The target is a Clan AA aspartic protease from an Armatimonadota bacterium, possibly just one domain of it: MSGREIGIFRAKMPRVEVTLPTDGEKLVVEFVLDTGFNGDLALPQRVIQRLSATMQPAQLHRMANGDVFTAPTYLLDVSWLGRTRTVEVIALEGNPLLGTGLLLGTQITIDAVAGGEVIIERM

The starting binder is an 89-residue minibinder: MTKEEKLEEFKKEFAKDLGKFMKKYGIGRRLRVIVNEDGTQEVSPAPLTDEQEKAYQKIVEKLEKKYGIPITLLSPLEALDIIDEAEKQ

A model of the two together, with the target as the first chain:
């Protein structure tokens, strides 16, 4: 059980919550699972500003479709699949995205109905 | 036919075959996605019995051969779109 994440299928997309560190109370954010995003996490800058995150130089990022862009990048620690990880967050407007950087080596089961369960497990 | 048009025809025919498969075996809208360490993905209906897996693989083999498009090119979101279309069949 500790090596799995439980999410939900909602608004036609698989989603999972990740608890993010702040200087105060932790912040829970719902992320869309997006295998077209090759990084770890993407968040609007407004949300990132609330986090206990370490700024990195802006970096080039490549999407699975080949698109390349430059975005501010941050490091932060999250609990993921029962372990603490340092993950990259890129500043990207729109829905919070969780990418293949966090999904490598996992199996994802999706019950693709409204309110259906999403299960992410290390293989 | 353009690459994009070929992909759309592939998805459309997949939905037809998948719809018949789902009705025949009473298969719901459940997916398994495996994300390999090299970043490649495998999307399939799951769970399936051995008989159902063989039937599913025949659909996949036919369509990959006909269109020259590996099923591993489909993202989970594209697979969900195909399932949505399959249910209309």
């Amino acid at each position: 059980m500790s090596g799995r994440e439980i999410g939900i299928f909602r608004a036609k997309m698989p989603r999972v919550e990740v608890t993010l560190p702040t200087d105060g109370e932790k912040l829970v954010v719902e992320f869309v699972l997006d295998t077209g995003f090759n990084g770890d996490l993407a968040l609007p800058q407004r949300v990132i500003q609330r986090l206990s995150a370490t700024m990195q130089p802006a970096q080039l990022h490549r999407m699975a479709n080949g698109d390349v862009f430059t975005a501010p990048t941050y490091l932060l620690d999250v609990s993921w699949l029962g372990r603490t990880r340092t993950v990259e967050v890129i500043a990207l407007e729109g829905n919070p995205l969780l990418g293949t950087g966090l999904l490598l080596g996992t199996q994802i089961t999706i019950d693709a109905v409204a309110g259906g369960e999403v299960i992410i497990e290390r293989m | 036919m353009t690459k994009e048009e070929k992909l759309e025809e592939f998805k459309k025919e997949f939905a037809k075959d998948l719809g018949k498969f789902m009705k025949k075996y009473g298969i719901g809208r459940r997916l398994r996605v495996i994300v390999n360490e090299d970043g490649t993905q495998e999307v399939s209906p799951a769970p399936l019995t051995d008989e159902q897996e063989k039937a599913y693989q025949k659909i996949v083999e036919k369509l990959e051969k006909k269109y020259g498009i590996p099923i591993t090119l489909l993202s989970p979101l594209e697979a969900l779109d195909i399932i949505d279309e399959a249910e209309k069949q």

At the site, binder residues 29 to 35, mostly its first strand, pair backbone to backbone with the target between G105 and A112. Binder Q41, on the second strand, meets target T35, and binder L80, on the third helix, rests against target F9. All structures and binding outcomes here are computed, not measured. Each trial makes substitutions in the reference, the best binder so far.

In trial 1, R30W, R32E and P76D appear highly detrimental to predicted binding. The arginines originally lie against target T109 and Q107, and the proline grazes target T35. The variant has no reliable placement, so its new contacts are unknown.

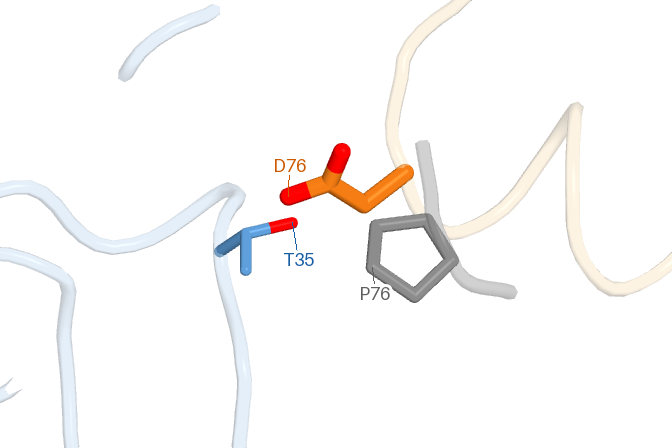
P76D near target T35, overlaid on the reference pose, with old side chains gray, new ones orange and target residues blue. In every panel, a dashed line is a polar contact in that particular model; the text counts only contacts that most of the models share.

With trial 2's L31M, V33H and N36H, the binder is predicted to bind much more loosely. Backbone bonds to target I110 and I108 survive, and M31 and H33 add packing against them, respectively. Polar histidine may suit that greasy surface poorly despite touching it.

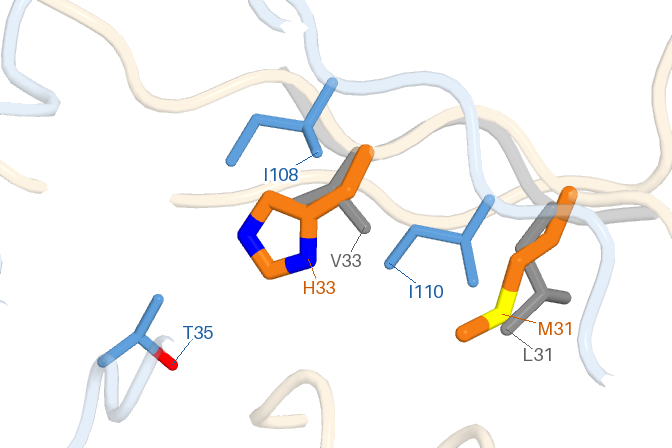
V33H and L31M with target I108 and I110.

For trial 3, calculations indicate that R29H and E37D strongly disfavor complex formation. H29 trades a hydrogen bond to target A112's backbone for one to D111. Binder D37 bonds to target G105, and binder R30 forms a salt bridge with target D111. These gains leave the loss unexplained.

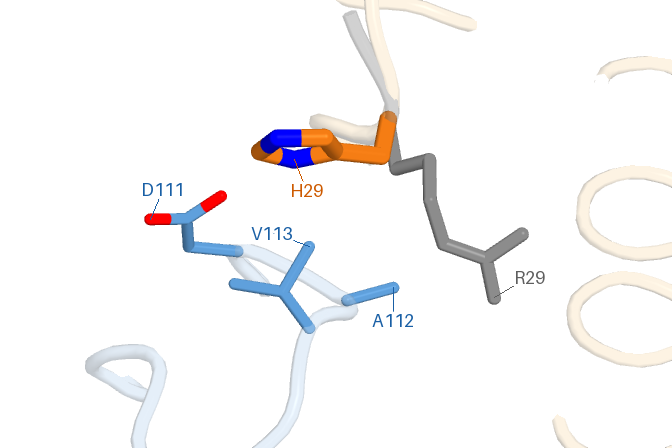
R29H with target D111, A112 and V113.

In silico, trial 4's V33G, N36Q and L77K should sharply lower affinity. No dependable complex emerges. Binder N36 and L77 only skim the target, whereas V33 pairs with target I108, so flexible glycine may undermine the strand.

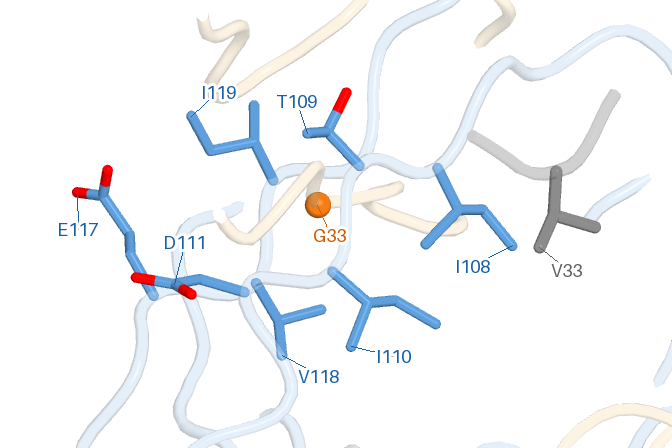
V33G, overlaid on the reference pose, near target I108 to D111.

In trial 5, E37K and L77V appear inconsequential for predicted binding and are not kept. K37 settles against target G105, while V77 loses a faint contact with target M13. Tolerance of a charge reversal suggests that charge matters little at binder position 37.

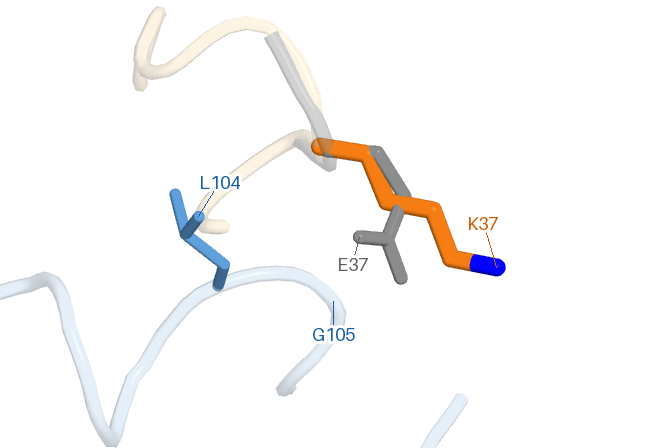
E37K with target L104 and G105.

Given R29F, V33I and E37D in trial 6, the binder is expected to bind more loosely. I33 keeps its backbone pairing and D37 bonds to target G105, but F29 loses both hydrogen bonds to target A112. Fraying at that end may outweigh a new salt bridge between binder D84 and target K12.

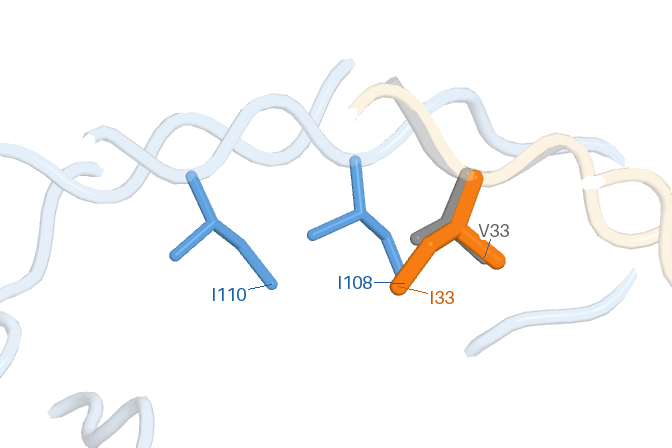
V33I with target I108 and I110.

Calculations for trial 7 indicate that R32L and V33D heavily disfavor the complex. The original residues meet target Q107 and I108, while the variant's position is uncertain. Aspartate is a poor strand former and would put charge beside hydrophobic I108, a plausible cause.

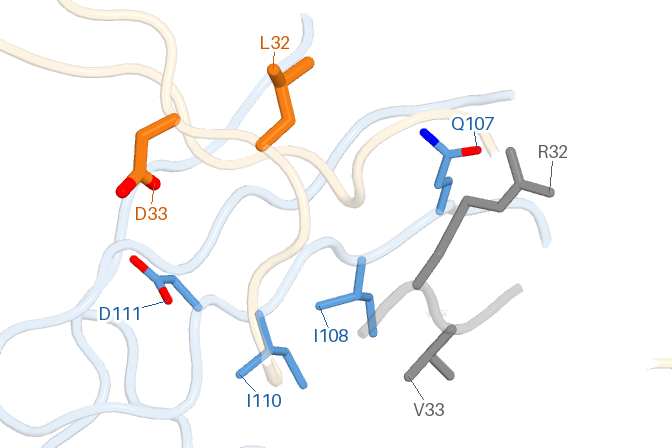
V33D and R32L, overlaid on the reference pose, near target Q107, I108 and I110.

Trial 8's R29K, E37I and L80F should, in silico, greatly reduce affinity. K29 keeps its backbone pairing with target A112 but loses arginine's additional hydrogen bond. I37 leans on target L104, and F80 extends beyond target F9 to P14, I110 and A112. The ring may crowd the strand, though that is only an inference.

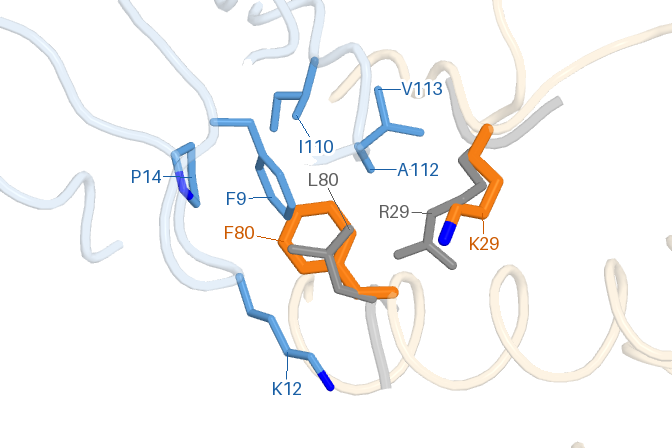
R29K and L80F with target F9, P14, I110 and A112.

In trial 9, L31E, Q41P and L77I appear very damaging to predicted binding. The model cannot place the binder convincingly. Glutamate would bring charge near target I110, and proline could distort the strand that meets target T35.

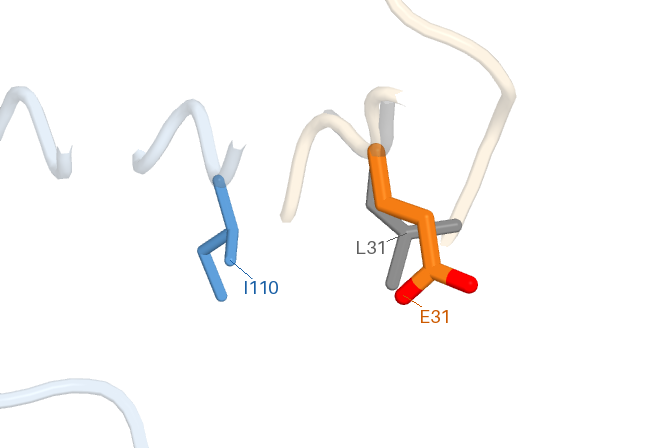
L31E with target I110.

Carrying trial 10's R29D, L31M and V35I, the binder is predicted to hold the target far more weakly. All three original residues make backbone bonds to the target, V35 with G105 and T106. Without a trustworthy structure, the loss cannot be traced to one substitution.

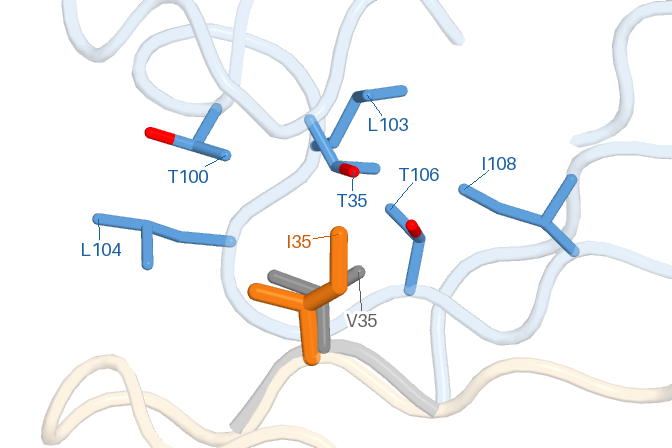
V35I with target T100, L103, L104 and T106.

In trial 11, calculations find I34M and N36M roughly neutral toward complex formation, and the reference stands. M34 lies against target M123 as isoleucine does, and M36 merely brushes the target. One hydrophobic side chain seems able to replace another at position 34.

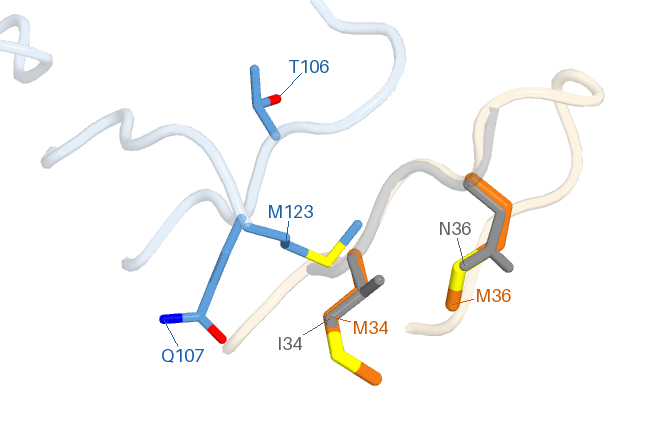
I34M and N36M with target Q107 and M123.

In silico, trial 12's R29W, R30Y and L31F should cut affinity severely. The original residues run along target T109, I110, A112 and V113, and no credible arrangement replaces those contacts. Three consecutive aromatic rings may be too bulky here.

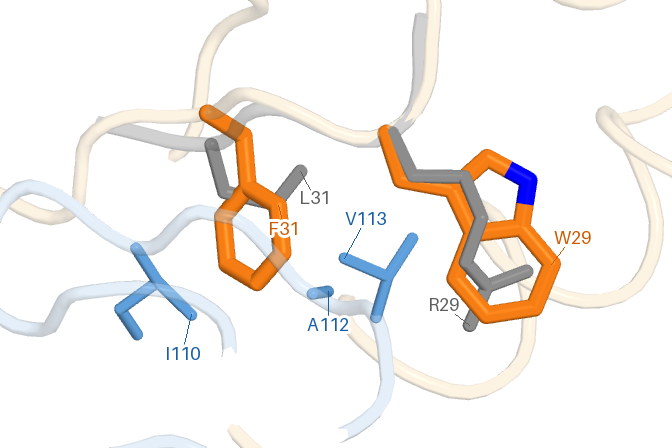
R29W and L31F with target I110, A112 and V113.

In trial 13, Q41L and T72N appear beneficial to predicted binding, and both enter the reference. L41 gives up glutamine's hydrogen bond to target T35 but still packs there, perhaps favoring the threonine's methyl group. Binder R30 gains a salt bridge with target D111. Position 72 has no lasting target contact either way, but its contribution cannot be excluded.

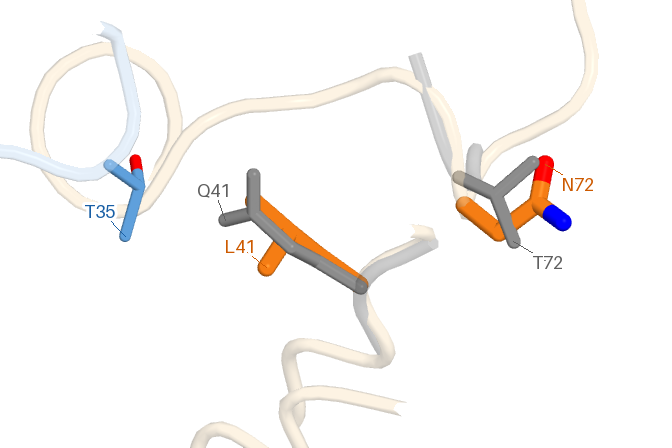
Q41L and T72N with target T35.

With R29A and V43A in trial 14, modelled binding becomes much looser. The binder no longer docks reliably. Alanine removes the long side chain lying over target A112 and V113. Binder V43 has no steady target contact, so any effect there may act through the fold.

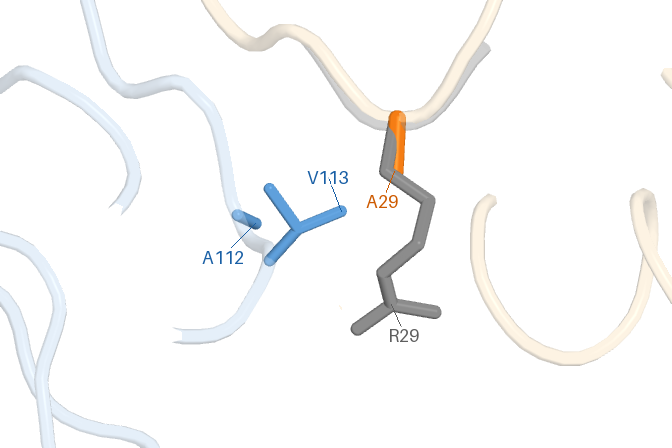
R29A with target A112 and V113.

Calculations indicate that trial 15's V33A, I34D and L41V weigh heavily against the complex. Its geometry is unresolved. The original residues meet target I108, M123 and T35, respectively, and shrinking two while charging the other plausibly strips away hydrophobic support.

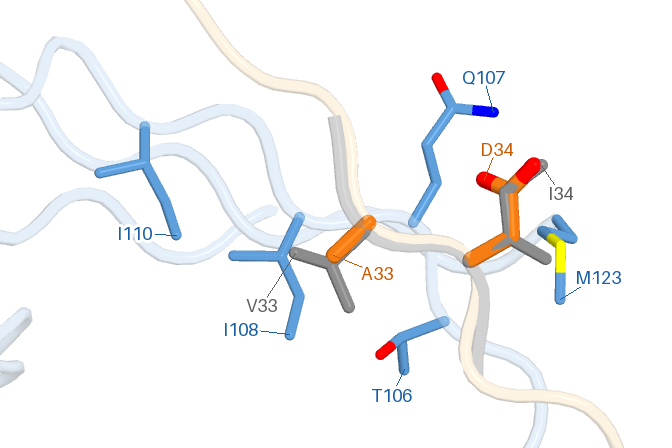
V33A and I34D with target I108, I110 and M123.

In silico, trial 16's L73K, P76I and D81E should raise affinity, and all three join the reference. Where proline simply packs against target T35, I76 also makes a backbone hydrogen bond to it and reaches target I110. Unlike proline, isoleucine has a backbone NH to donate. K73 and E81 make no consistent target contact, making I76 the likeliest contributor, though it is not tested alone.

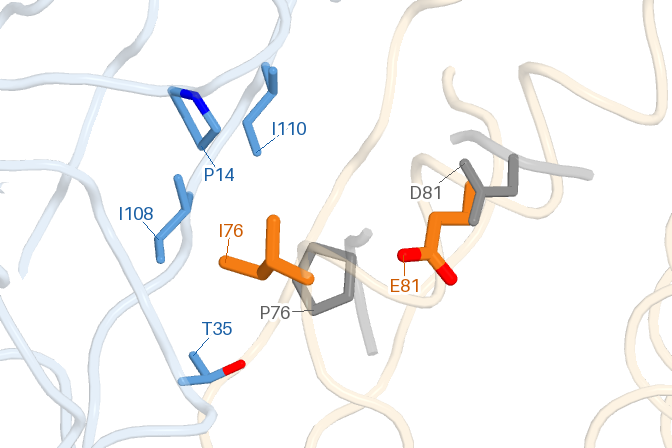
P76I and D81E with target P14, T35, I108 and I110.

In trial 17, R29E, I34L and L80M appear strongly unfavorable for predicted binding. E29 loses the additional bond to target A112, while L34 adds contact with target Q107. M80 swaps target P14 for I110, which binder I76 no longer touches. That reshuffling, or an acid near target D111, may be costly.

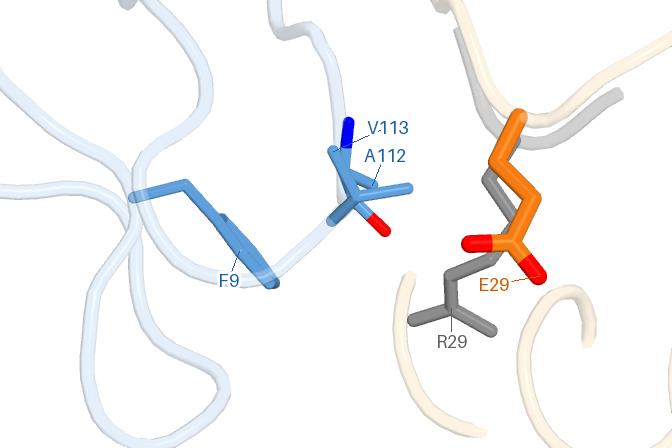
R29E with target F9, A112 and V113.

With trial 18's R29A and L63Y, the binder is predicted to bind about as before, so neither is retained. A29 still pairs with target A112 but loses the additional bond and contact with V113, while Y63 stays off the interface. Binder I76 leaves target I110, and binder L77 gains target P14, V32 and D34. Arginine thus seems dispensable here, casting suspicion on V43A in trial 14, although the backgrounds differ.

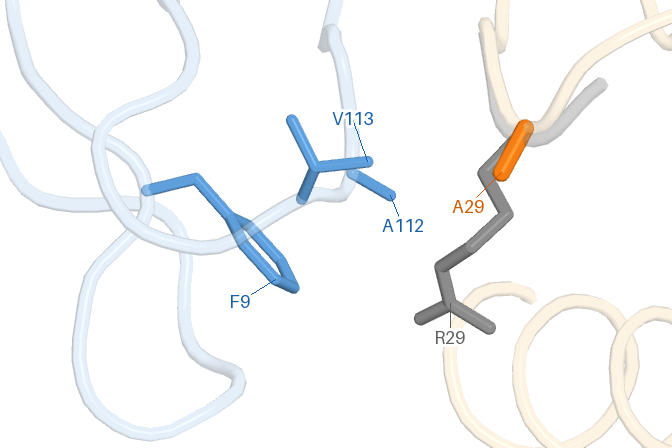
R29A with target F9, A112 and V113.

For trial 19, calculations indicate that R30H, V35H and N36M markedly disfavor complex formation. H30 shifts from target T109 to D111, and H35 keeps its backbone bonds while reaching target T100. N36M is tolerated in trial 11, which points toward the histidines, perhaps the polar ring beside target L103 and L104.

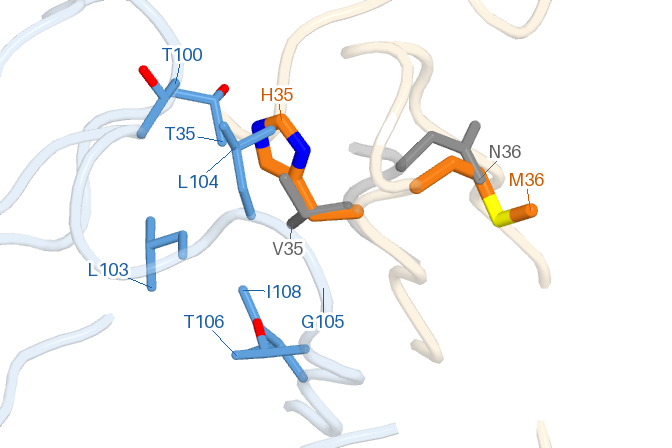
V35H and N36M with target T100, L103 and L104.

The best design comes from trial 16 and carries Q41L, T72N, L73K, P76I and D81E. It has a confidently modelled interface and is predicted to bind far better than the starting binder: MTKEEKLEEFKKEFAKDLGKFMKKYGIGRRLRVIVNEDGTLEVSPAPLTDEQEKAYQKIVEKLEKKYGIPINKLSILEALEIIDEAEKQ

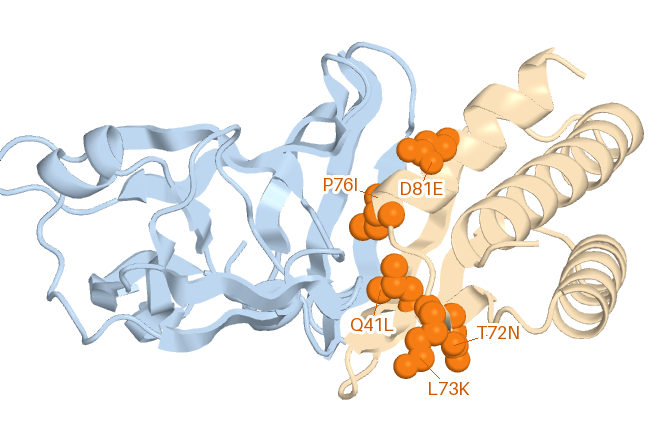
The final complex, with the target pale blue, the binder pale orange and side chains that differ from the start as orange spheres.

For this target, the predictions favor an intact strand pairing, with binder positions 29, 31, 33 and 35 bonded to the backbone of target A112, I110, I108 and G105/T106. They favor aliphatic L31, V33 and V35, arginines at 30 and 32 over target T109 and Q107, and isoleucine or methionine at 34 against target M123. Binder R29 adds a hydrogen bond, though alanine can be tolerated. Beside the strand, they favor binder L41 and I76 against target T35, with I76 also reaching target I110, and binder L80 against target F9 and P14.

Variants placing acids, glycine, histidine or large aromatic rings within binder positions 30 to 35 all fare much worse in the models, even when some gain contacts. Because substitutions always come in groups, these preferences are firmer for the strand as a whole than for any single residue.